# A nanobody interface with a DUF2750 protein

The target was a DUF2750 domain-containing protein from Bacteroidota.

Target sequence: MFKNHIDIKLKHEKFVKKVCETNLVYGLENADGFATSSSNDLEDEDGEPIGIICFWSEKALANSCIKNGWEEYEPTEINLAKFIENWCIGIDNDELLVGTNFDHNMFGYEIEGYELILELIDELKKNNKELDFEKFENLEDLETQIRGAME

Starting nanobody, numbered sequentially along the chain: QVQLVETGGGLVQAGGSLRLSCAASGSGFSRYSIGWFRQAPGKEREFVATITAGRGYRYYADSVKGRFTISRDNGKNMVYLQMHSLKPEDTAIYYCAATLERITIEPEDFDYWGQGTQVTVSS

In silico complex, binder last:
């Protein structure tokens, strides 16, 4: 685990930059929903691995993982605003983690949904980009509400 | 700012148990992730266990997994390290440390450190 830590962090940074550039996120989906995994590192108070829902910045990266028990899954494209509003918020509320840019060996960065939202906001602001949200007026409104919920 | 004080260290026979406590004072304890680190004579400080702010997710070094349990009580501003099946190689000064980083095991990410408590495991 530790020998791959730097590579995992770099892939996560690429995830954040790329999705803010393209406005697109990829998951793996079948008839029952999106593919899930378990944390390689983090446990709850009962010693059970924390659940993860995985996402990729590029379709090819998602495709590289189909062979590891996800053969029935297909890449699904998600708009960045919907990724934030529906997936990041929902995953955090469900006490799960977001996995970003996992490789074919299922090593990747694990992050709380609300914290990922804050990273995405910072990147979007650096790019002078705004997003069209259903539930929030703008990035500043989103940031204020997310930080309030994390208190 | 938070100030941290470790207690519960001592001398114990191999196979025995100890419970370390980390008492926090100052503001905002619940916002900090808390880690336990240890340092044996002549060695670098090493990670032992961490418990995150918020959800209380736990992570353990491989050398202690299954033997040590970290927990926190935000109402009392306390973090605990319950140690079982202690081995002579667990002998070290144990430190608790606090960070605003949600998920980290790197000592350089921890801004506040206690003074340490000695744990000695005799064979």
């Amino acid at each position: 685990m530790f020998k791959n830590h730097i590579d995992i962090k770099l892939k996560h940074e690429k995830f954040v930059k790329k999705v803010c550039e393209t406005n697109l996120v990829y998951g793996l989906e079948n008839a029952d929903g999106f593919a899930t995994s378990s944390s390689n590192d983090l446990e709850d108070e009962d010693g059970e691995p924390i659940g993860i829902i995985c996402f990729w910045s590029e379709k090819a990266l998602a495709n590289s993982c189909i062979k590891n028990g996800w053969e029935e899954y297909e890449p699904t494209e998600i708009n960045l605003a919907k990724f934030i509003e529906n997936w990041c918020i929902g995953i955090d509320n469900d006490e799960l983690l977001v996995g970003t840019n996992f490789d074919h060996n299922m090593f990747g960065y694990e992050i709380e949904g609300y914290e990922l939202i804050l990273e995405l906001i910072d990147e979007l602001k650096k790019n002078n980009k705004e997003l069209d949200f259903e539930k929030f007026e703008n990035l500043e409104d989103l940031e204020t509400q997310i930080r309030g919920a994390m208190e | 700012q938070v100030q941290l004080v470790e207690t519960g260290g001592g001398l114990v026979q191999a196979g025995g148990s100890l419970r370390l406590s980390c008492a926090a004072s100052g503001s905002g304890f619940s916002r900090y992730s808390i880690g336990w680190f240890r340092q044996a004579p002549g060695k670098e400080r090493e990670f032992v266990a961490t418990i995150t702010a918020g959800r209380g997710y736990r992570y353990y070094a491989d050398s202690v997994k299954g033997r040590f349990t970290i927990s926190r009580d935000n109402g009392k501003n306390m973090v605990y390290l319950q140690m079982h099946s202690l081995k002579p190689e667990d002998t070290a000064i144990y430190y608790c440390a606090a960070t605003l980083e949600r998920i980290t095991i790197e000592p350089e990410d921890f801004d506040y450190w206690g003074q340490g408590t000695q744990v000695t495991v005799s064979s």

Nothing was measured experimentally; all structures and binding effects were computational predictions.

## Around the target's N terminus and acidic residues

The first variant carried Tyr59Trp in the binder's CDR2, where the tyrosine had rested against target Phe2 and Asp41. The substitution was expected to improve binding over the starting design, and this variant became the current lead.

Trp59 kept the contact with target Asp41 and met His5 and Leu42 in place of Phe2. Binder Ile105 also lost its contact with Phe2. The larger indole ring probably covered this patch better, with the leucine offering it a nonpolar partner.

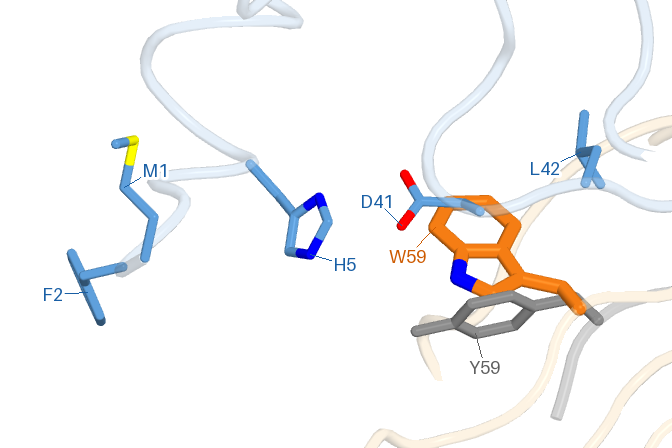
Tyr59Trp is shown near target Phe2, His5, Asp41 and Leu42, with the old side chain in gray, the new one in orange and target residues in blue. The close-ups each come from a single predicted structure, whose polar contacts are dashed; only those that persist from model to model count as bonds in the text.

Glu106Tyr changed a CDR3 residue of the binder that had only grazed target His5. Relative to the current lead, this variant was predicted to bind about the same, and it was not kept. The tyrosine lay more fully against His5, but that added contact apparently brought little net benefit.

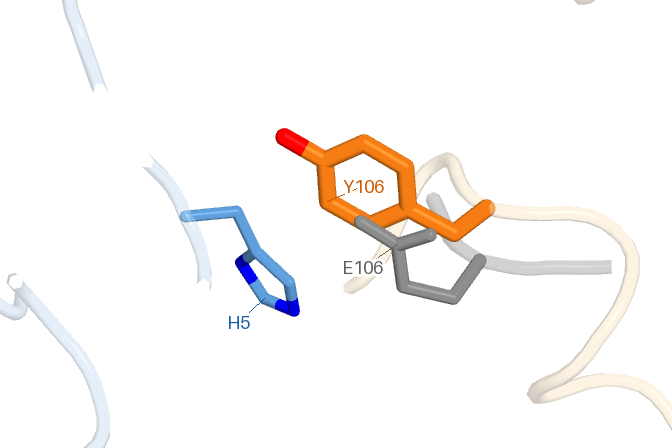
Glu106Tyr is shown beside target His5.

Arg55Lys and Arg58Leu were made together in CDR2. Binder Arg55 had formed salt bridges with target Asp92 and Glu95, lain against Glu95 and hydrogen-bonded to the Asp92 backbone. Binder Arg58 had shared a backbone-to-backbone hydrogen bond with target Glu43 and rested on Glu45. For this pair, the computed verdict on binding was neutral, and the current lead stayed.

Lys55 preserved the bonds to target Asp92 but lost Glu95. Leu58 kept the backbone bond, which needs no particular side chain, and leaned on target Asp44. Neither arginine therefore seemed indispensable, although opposing effects could have cancelled.

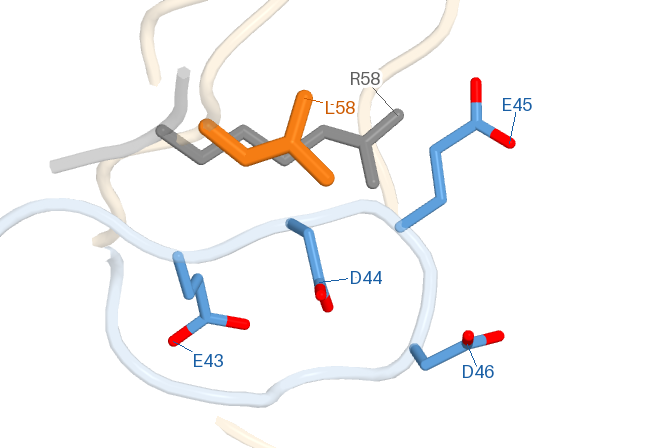
Arg58Leu is shown with target Glu43, Asp44, Glu45 and Asp46.

Ile105Val shortened a CDR3 side chain that sat against target His5 in the current lead. In its presence, modelled binding appeared essentially unaffected, and isoleucine was retained. The valine only brushed target Phe2, which again suggested that contact between this end of CDR3 and His5 mattered little.

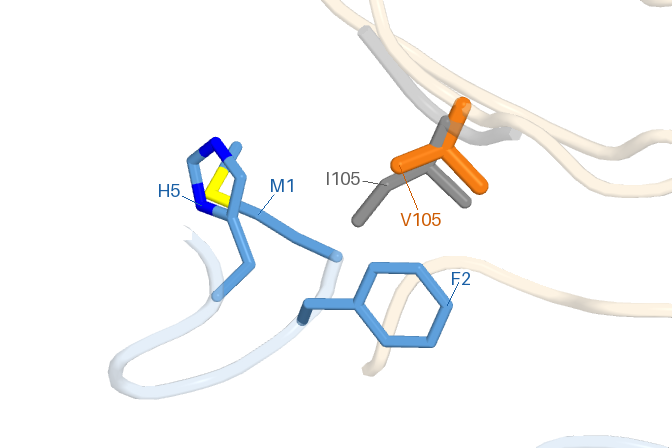
Ile105Val is shown with target Met1, Phe2 and His5.

## Charged and nonpolar contacts of CDR2 and CDR3

The next variant combined Arg55Tyr with Arg58Gly. The first of these binder arginines had engaged target Asp92 and Glu95, and the second Glu43 and Glu45. Carrying both substitutions, the binder was predicted to be severely impaired in relation to the current lead, and the variant was dropped.

It could not be placed reliably on the target, so its contacts were unknown. Tyrosine might have fitted poorly beside Asp92, or glycine might have loosened the backbone that paired with Glu43.

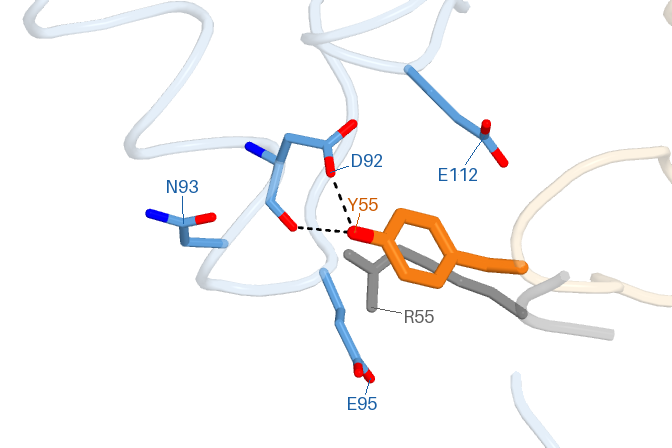
Arg55Tyr is shown with target Asp92, Asn93, Glu95 and Glu112.

Tyr57Gly and Trp59Phe changed two aromatic residues of CDR2. Binder Tyr57 had lain against target Ile50 and Leu97 and hydrogen-bonded to the Glu95 backbone, while Trp59 had covered target His5, Asp41 and Leu42. The computed call was greatly weakened binding, so the current lead stood.

The binder shifted on the target. Gly57 made only glancing contact with target Leu42, Glu43 and Ile50, and Phe59 met Phe2 and Asp41, as the original tyrosine had. Binder Arg102 gained a hydrogen bond to the target's Glu110 backbone and contact with Ile111, and binder Ile103 reached Phe2, but these did not compensate. Removing the Tyr57 ring from its nonpolar patch was a plausible cause, though the smaller ring at 59 may have contributed.

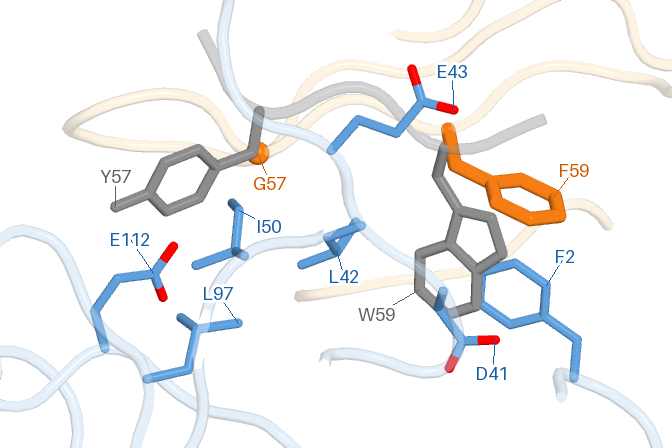
Tyr57Gly and Trp59Phe are shown with target Phe2, Asp41, Leu42, Glu43, Ile50 and Leu97.

Arg102Val, made alone, replaced a CDR3 residue that had formed a salt bridge with target Glu112. It was expected to weaken binding sharply and was not carried forward. Valine touched target Glu115 but could form no salt bridge. This acidic patch probably needed the reach and positive charge of arginine, both of which valine lacks.

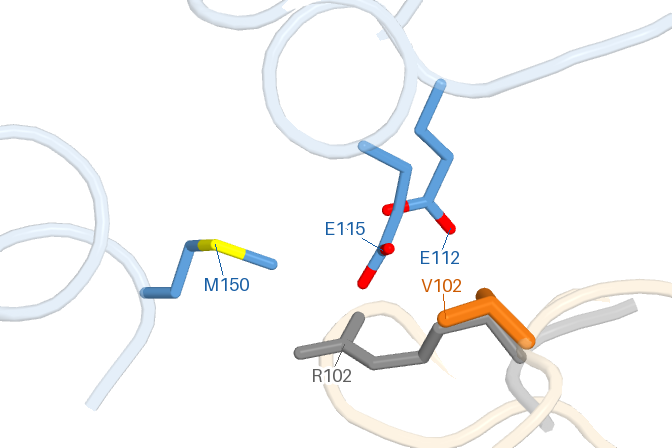
Arg102Val is shown with target Glu112, Glu115 and Met150.

Tyr57Val came with Glu106His. Binder Tyr57 had contacted target Ile50, Leu97 and the Glu95 backbone, whereas Glu106 had only skimmed target His5. Relative to the current lead, the variant was predicted to bind far worse, and it was set aside.

No dependable arrangement of the complex emerged. Suspicion fell mainly on position 57, because valine is too short to mimic tyrosine and has no hydroxyl, and because position 106 had already tolerated a ring. Neither substitution was tested alone, however.

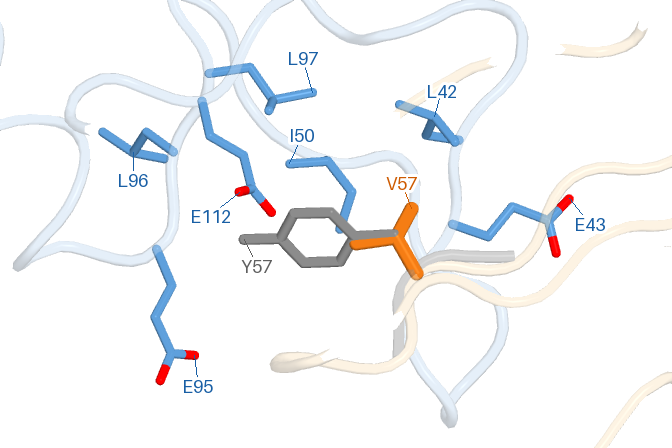
Tyr57Val is laid onto the current lead's pose, among target residues including Ile50, Glu95 and Leu97.

## Facing target Asp92 and the Glu43 loop

Arg55Asn, Arg58Tyr and Glu106Trp were introduced together. The original binder residues had, respectively, bridged to target Asp92 and Glu95, contacted Glu43 and Glu45, and grazed His5. The predicted verdict on binding was strongly unfavorable, and none was kept. The binder's position was too uncertain for contacts to explain the result, though losing two positive charges opposite an acidic surface may have played a part.

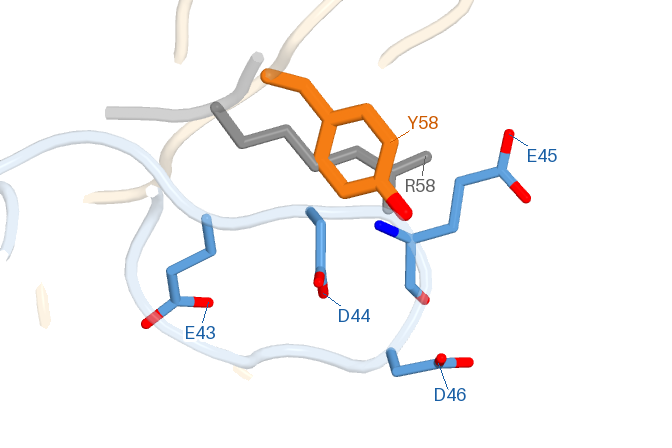
Arg58Tyr is shown beside the target loop from Glu43 to Asp46.

Arg55Gly and Arg102Tyr replaced the binder arginines that had paired with target Asp92 and Glu95 on one side and Glu112 on the other. With these substitutions, the binder was modelled as far poorer at binding than the current lead, which remained in place.

The model gave no trustworthy binding geometry. The result was consistent with the earlier cost of replacing Arg102, but glycine also left position 55 without a side chain to offer Asp92, so either change could have been responsible.

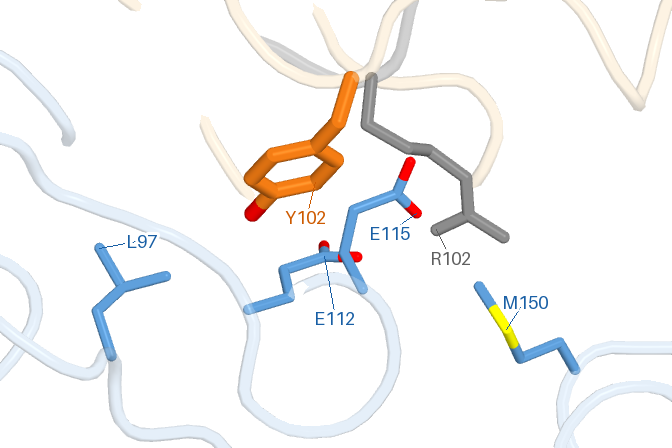
Arg102Tyr is laid onto the current lead's pose, near target Leu97, Glu112, Glu115 and Met150.

Arg55Asn was next paired with Arg58Ala, again changing the binder residues that had held target Asp92 and Glu95 and lain along Glu43 and Glu45. The prediction called for much weaker binding than in the current lead, and the pair was discarded.

This variant also lacked a reliable placement. Since lysine and leucine had been tolerated at the same positions, the shorter, uncharged asparagine and alanine may have offered too little reach or attraction.

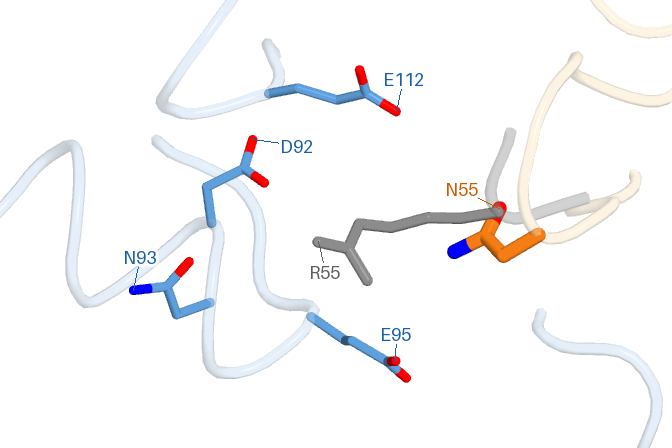
Arg55Asn is laid onto the current lead's pose, near target Asp92, Asn93, Glu95 and Glu112.

Arg58Asn and Glu106Asn altered the binder residue lying along target Glu43 and Glu45 and the one lightly touching His5. In their presence, computed binding appeared greatly diminished, and the current lead was unchanged.

No contacts could be assigned with confidence. Binder Arg55 was intact here, so attention turned to position 58. Arginine and leucine both offer an aliphatic surface that asparagine lacks, and this might have helped seat the backbone beside Glu43. An effect of Glu106Asn could not be excluded.

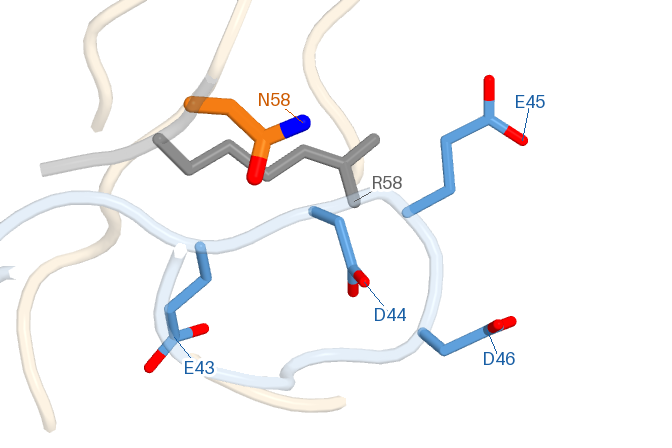
Arg58Asn is shown with target Glu43, Asp44, Glu45 and Asp46.

Another variant combined Ser30Arg and Arg31Ser in CDR1 with Arg55His. Neither CDR1 residue had made steady contact with the target, while Arg55 had bonded to target Asp92 and Glu95. Together the substitutions were expected to improve binding, and all three entered the current lead.

His55 kept the hydrogen bond to the Asp92 backbone, also hydrogen-bonded to that residue's side chain, and nestled against Asp92 and Glu95. Binder Tyr57 gained packing contact with Glu95, and the CDR1 positions still had no lasting partner. A compact polar ring may thus have served better than the salt bridges, although its effect was not separated from the CDR1 changes.

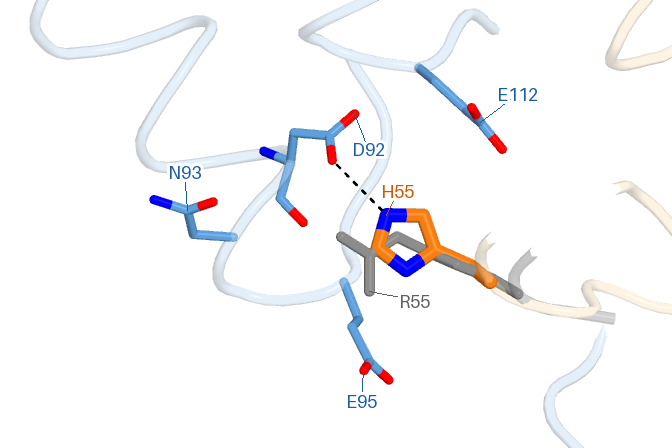
Arg55His is shown with target Asp92, Asn93, Glu95 and Glu112.

## Around target Glu112 and Glu115

Glu101Arg and Glu106Asp were made together in CDR3. Binder Glu101 had lacked any steady target contact, and Glu106 had only brushed target His5. Relative to the current lead, the variant was predicted to bind better, and it took over that role.

Arg101 just reached target Tyr109 and Glu115, and Asp106 had no consistent partner. Binder Arg102 now lay against Glu115 and hydrogen-bonded to it through its own backbone. Reversing the charge at 101 plausibly suited the acidic surface and let the loop settle closer, but the shorter side chain at 106 could also have helped.

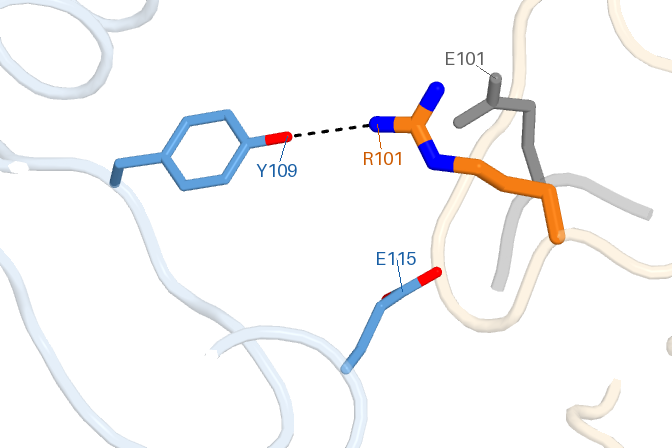
Glu101Arg is shown with target Tyr109 and Glu115.

Thr52Leu enlarged a CDR2 residue of the binder that had been in faint contact with target Glu112. The computed verdict on binding was unfavorable, and threonine stayed. Leucine reached target Leu42, but the hydrogen bond from the binder's Arg102 backbone to target Glu115 disappeared. The extra bulk may have disturbed CDR3, costing more than the new nonpolar contact returned.

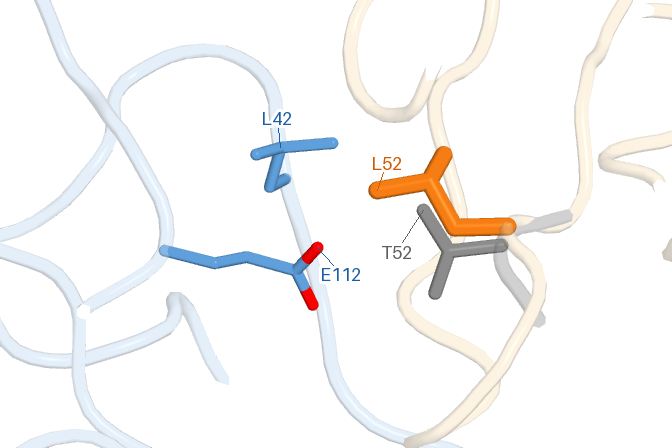
Thr52Leu is shown with target Leu42 and Glu112.

Arg58Val was combined with Arg102Gln. Binder Arg58 had contacted target Glu43 and Glu45. Binder Arg102 had by now lain against target Glu112, Glu115 and Met150, with a salt bridge to the first and hydrogen bonds to Glu115 and the Met150 backbone. Carrying this pair, the binder was predicted to be heavily impaired in relation to the current lead, and the variant was rejected.

Val58 kept the backbone bond and rested on target Glu43, which binder Tyr60 no longer touched. Gln102 still met Glu112 and Glu115, but without the salt bridge, the hydrogen bonds or the Met150 contact. A new salt bridge from binder Asp109 to target Lys9 did not make up the difference. Given the Arg102Val result, position 102 was the likelier cause, though Val58 may have shared in it.

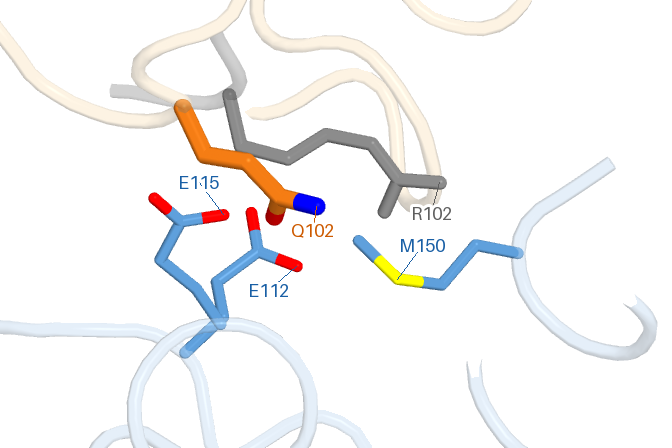
Arg102Gln is shown with target Glu112, Glu115 and Met150.

## The interface as a whole

The best design overall carried Ser30Arg, Arg31Ser, Arg55His, Tyr59Trp, Glu101Arg and Glu106Asp. It was predicted to bind far better than the starting nanobody, and its interface was modelled with confidence.

Final sequence: QVQLVETGGGLVQAGGSLRLSCAASGSGFRSYSIGWFRQAPGKEREFVATITAGHGYRWYADSVKGRFTISRDNGKNMVYLQMHSLKPEDTAIYYCAATLRRITIDPEDFDYWGQGTQVTVSS

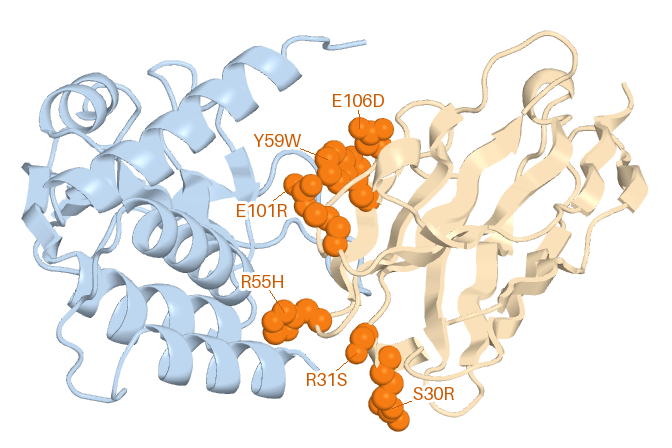
The final complex is shown with the target in pale blue, the binder in pale orange and the side chains that differ from the start as orange spheres.

The predictions favored a binder that met this acidic target with CDR2 positions 55 and 57 to 59 and with Arg102 in CDR3. The evidence for a long, positive side chain was clearest at 102, opposite target Glu112 and Glu115. Tryptophan was preferred to tyrosine at 59, over target Asp41 and Leu42. Binder Ile103 added contact with target Leu42 and Glu112, and framework Tyr60 and Lys65 engaged target Glu43, but these three were never varied.

The other preferences came from combined substitutions and were less certain. Position 57 appeared to need tyrosine, with its ring on target Ile50 and Leu97 and a hydrogen bond to the Glu95 backbone. Position 55 suited a hydrogen-bond donor able to reach target Asp92, with histidine in the best design and arginine or lysine also workable. Position 58 accepted arginine or leucine, with its backbone paired to target Glu43. Arginine at 101 was favored together with aspartate at 106.

The predictions argued against replacing Arg102, shrinking Tyr57 or putting leucine at 52, and against the tested combinations with glycine, asparagine or tyrosine at 55 or 58. Single changes at 105 and 106 made little difference, and new contacts elsewhere did not offset the loss of the main CDR2 and Arg102 interactions.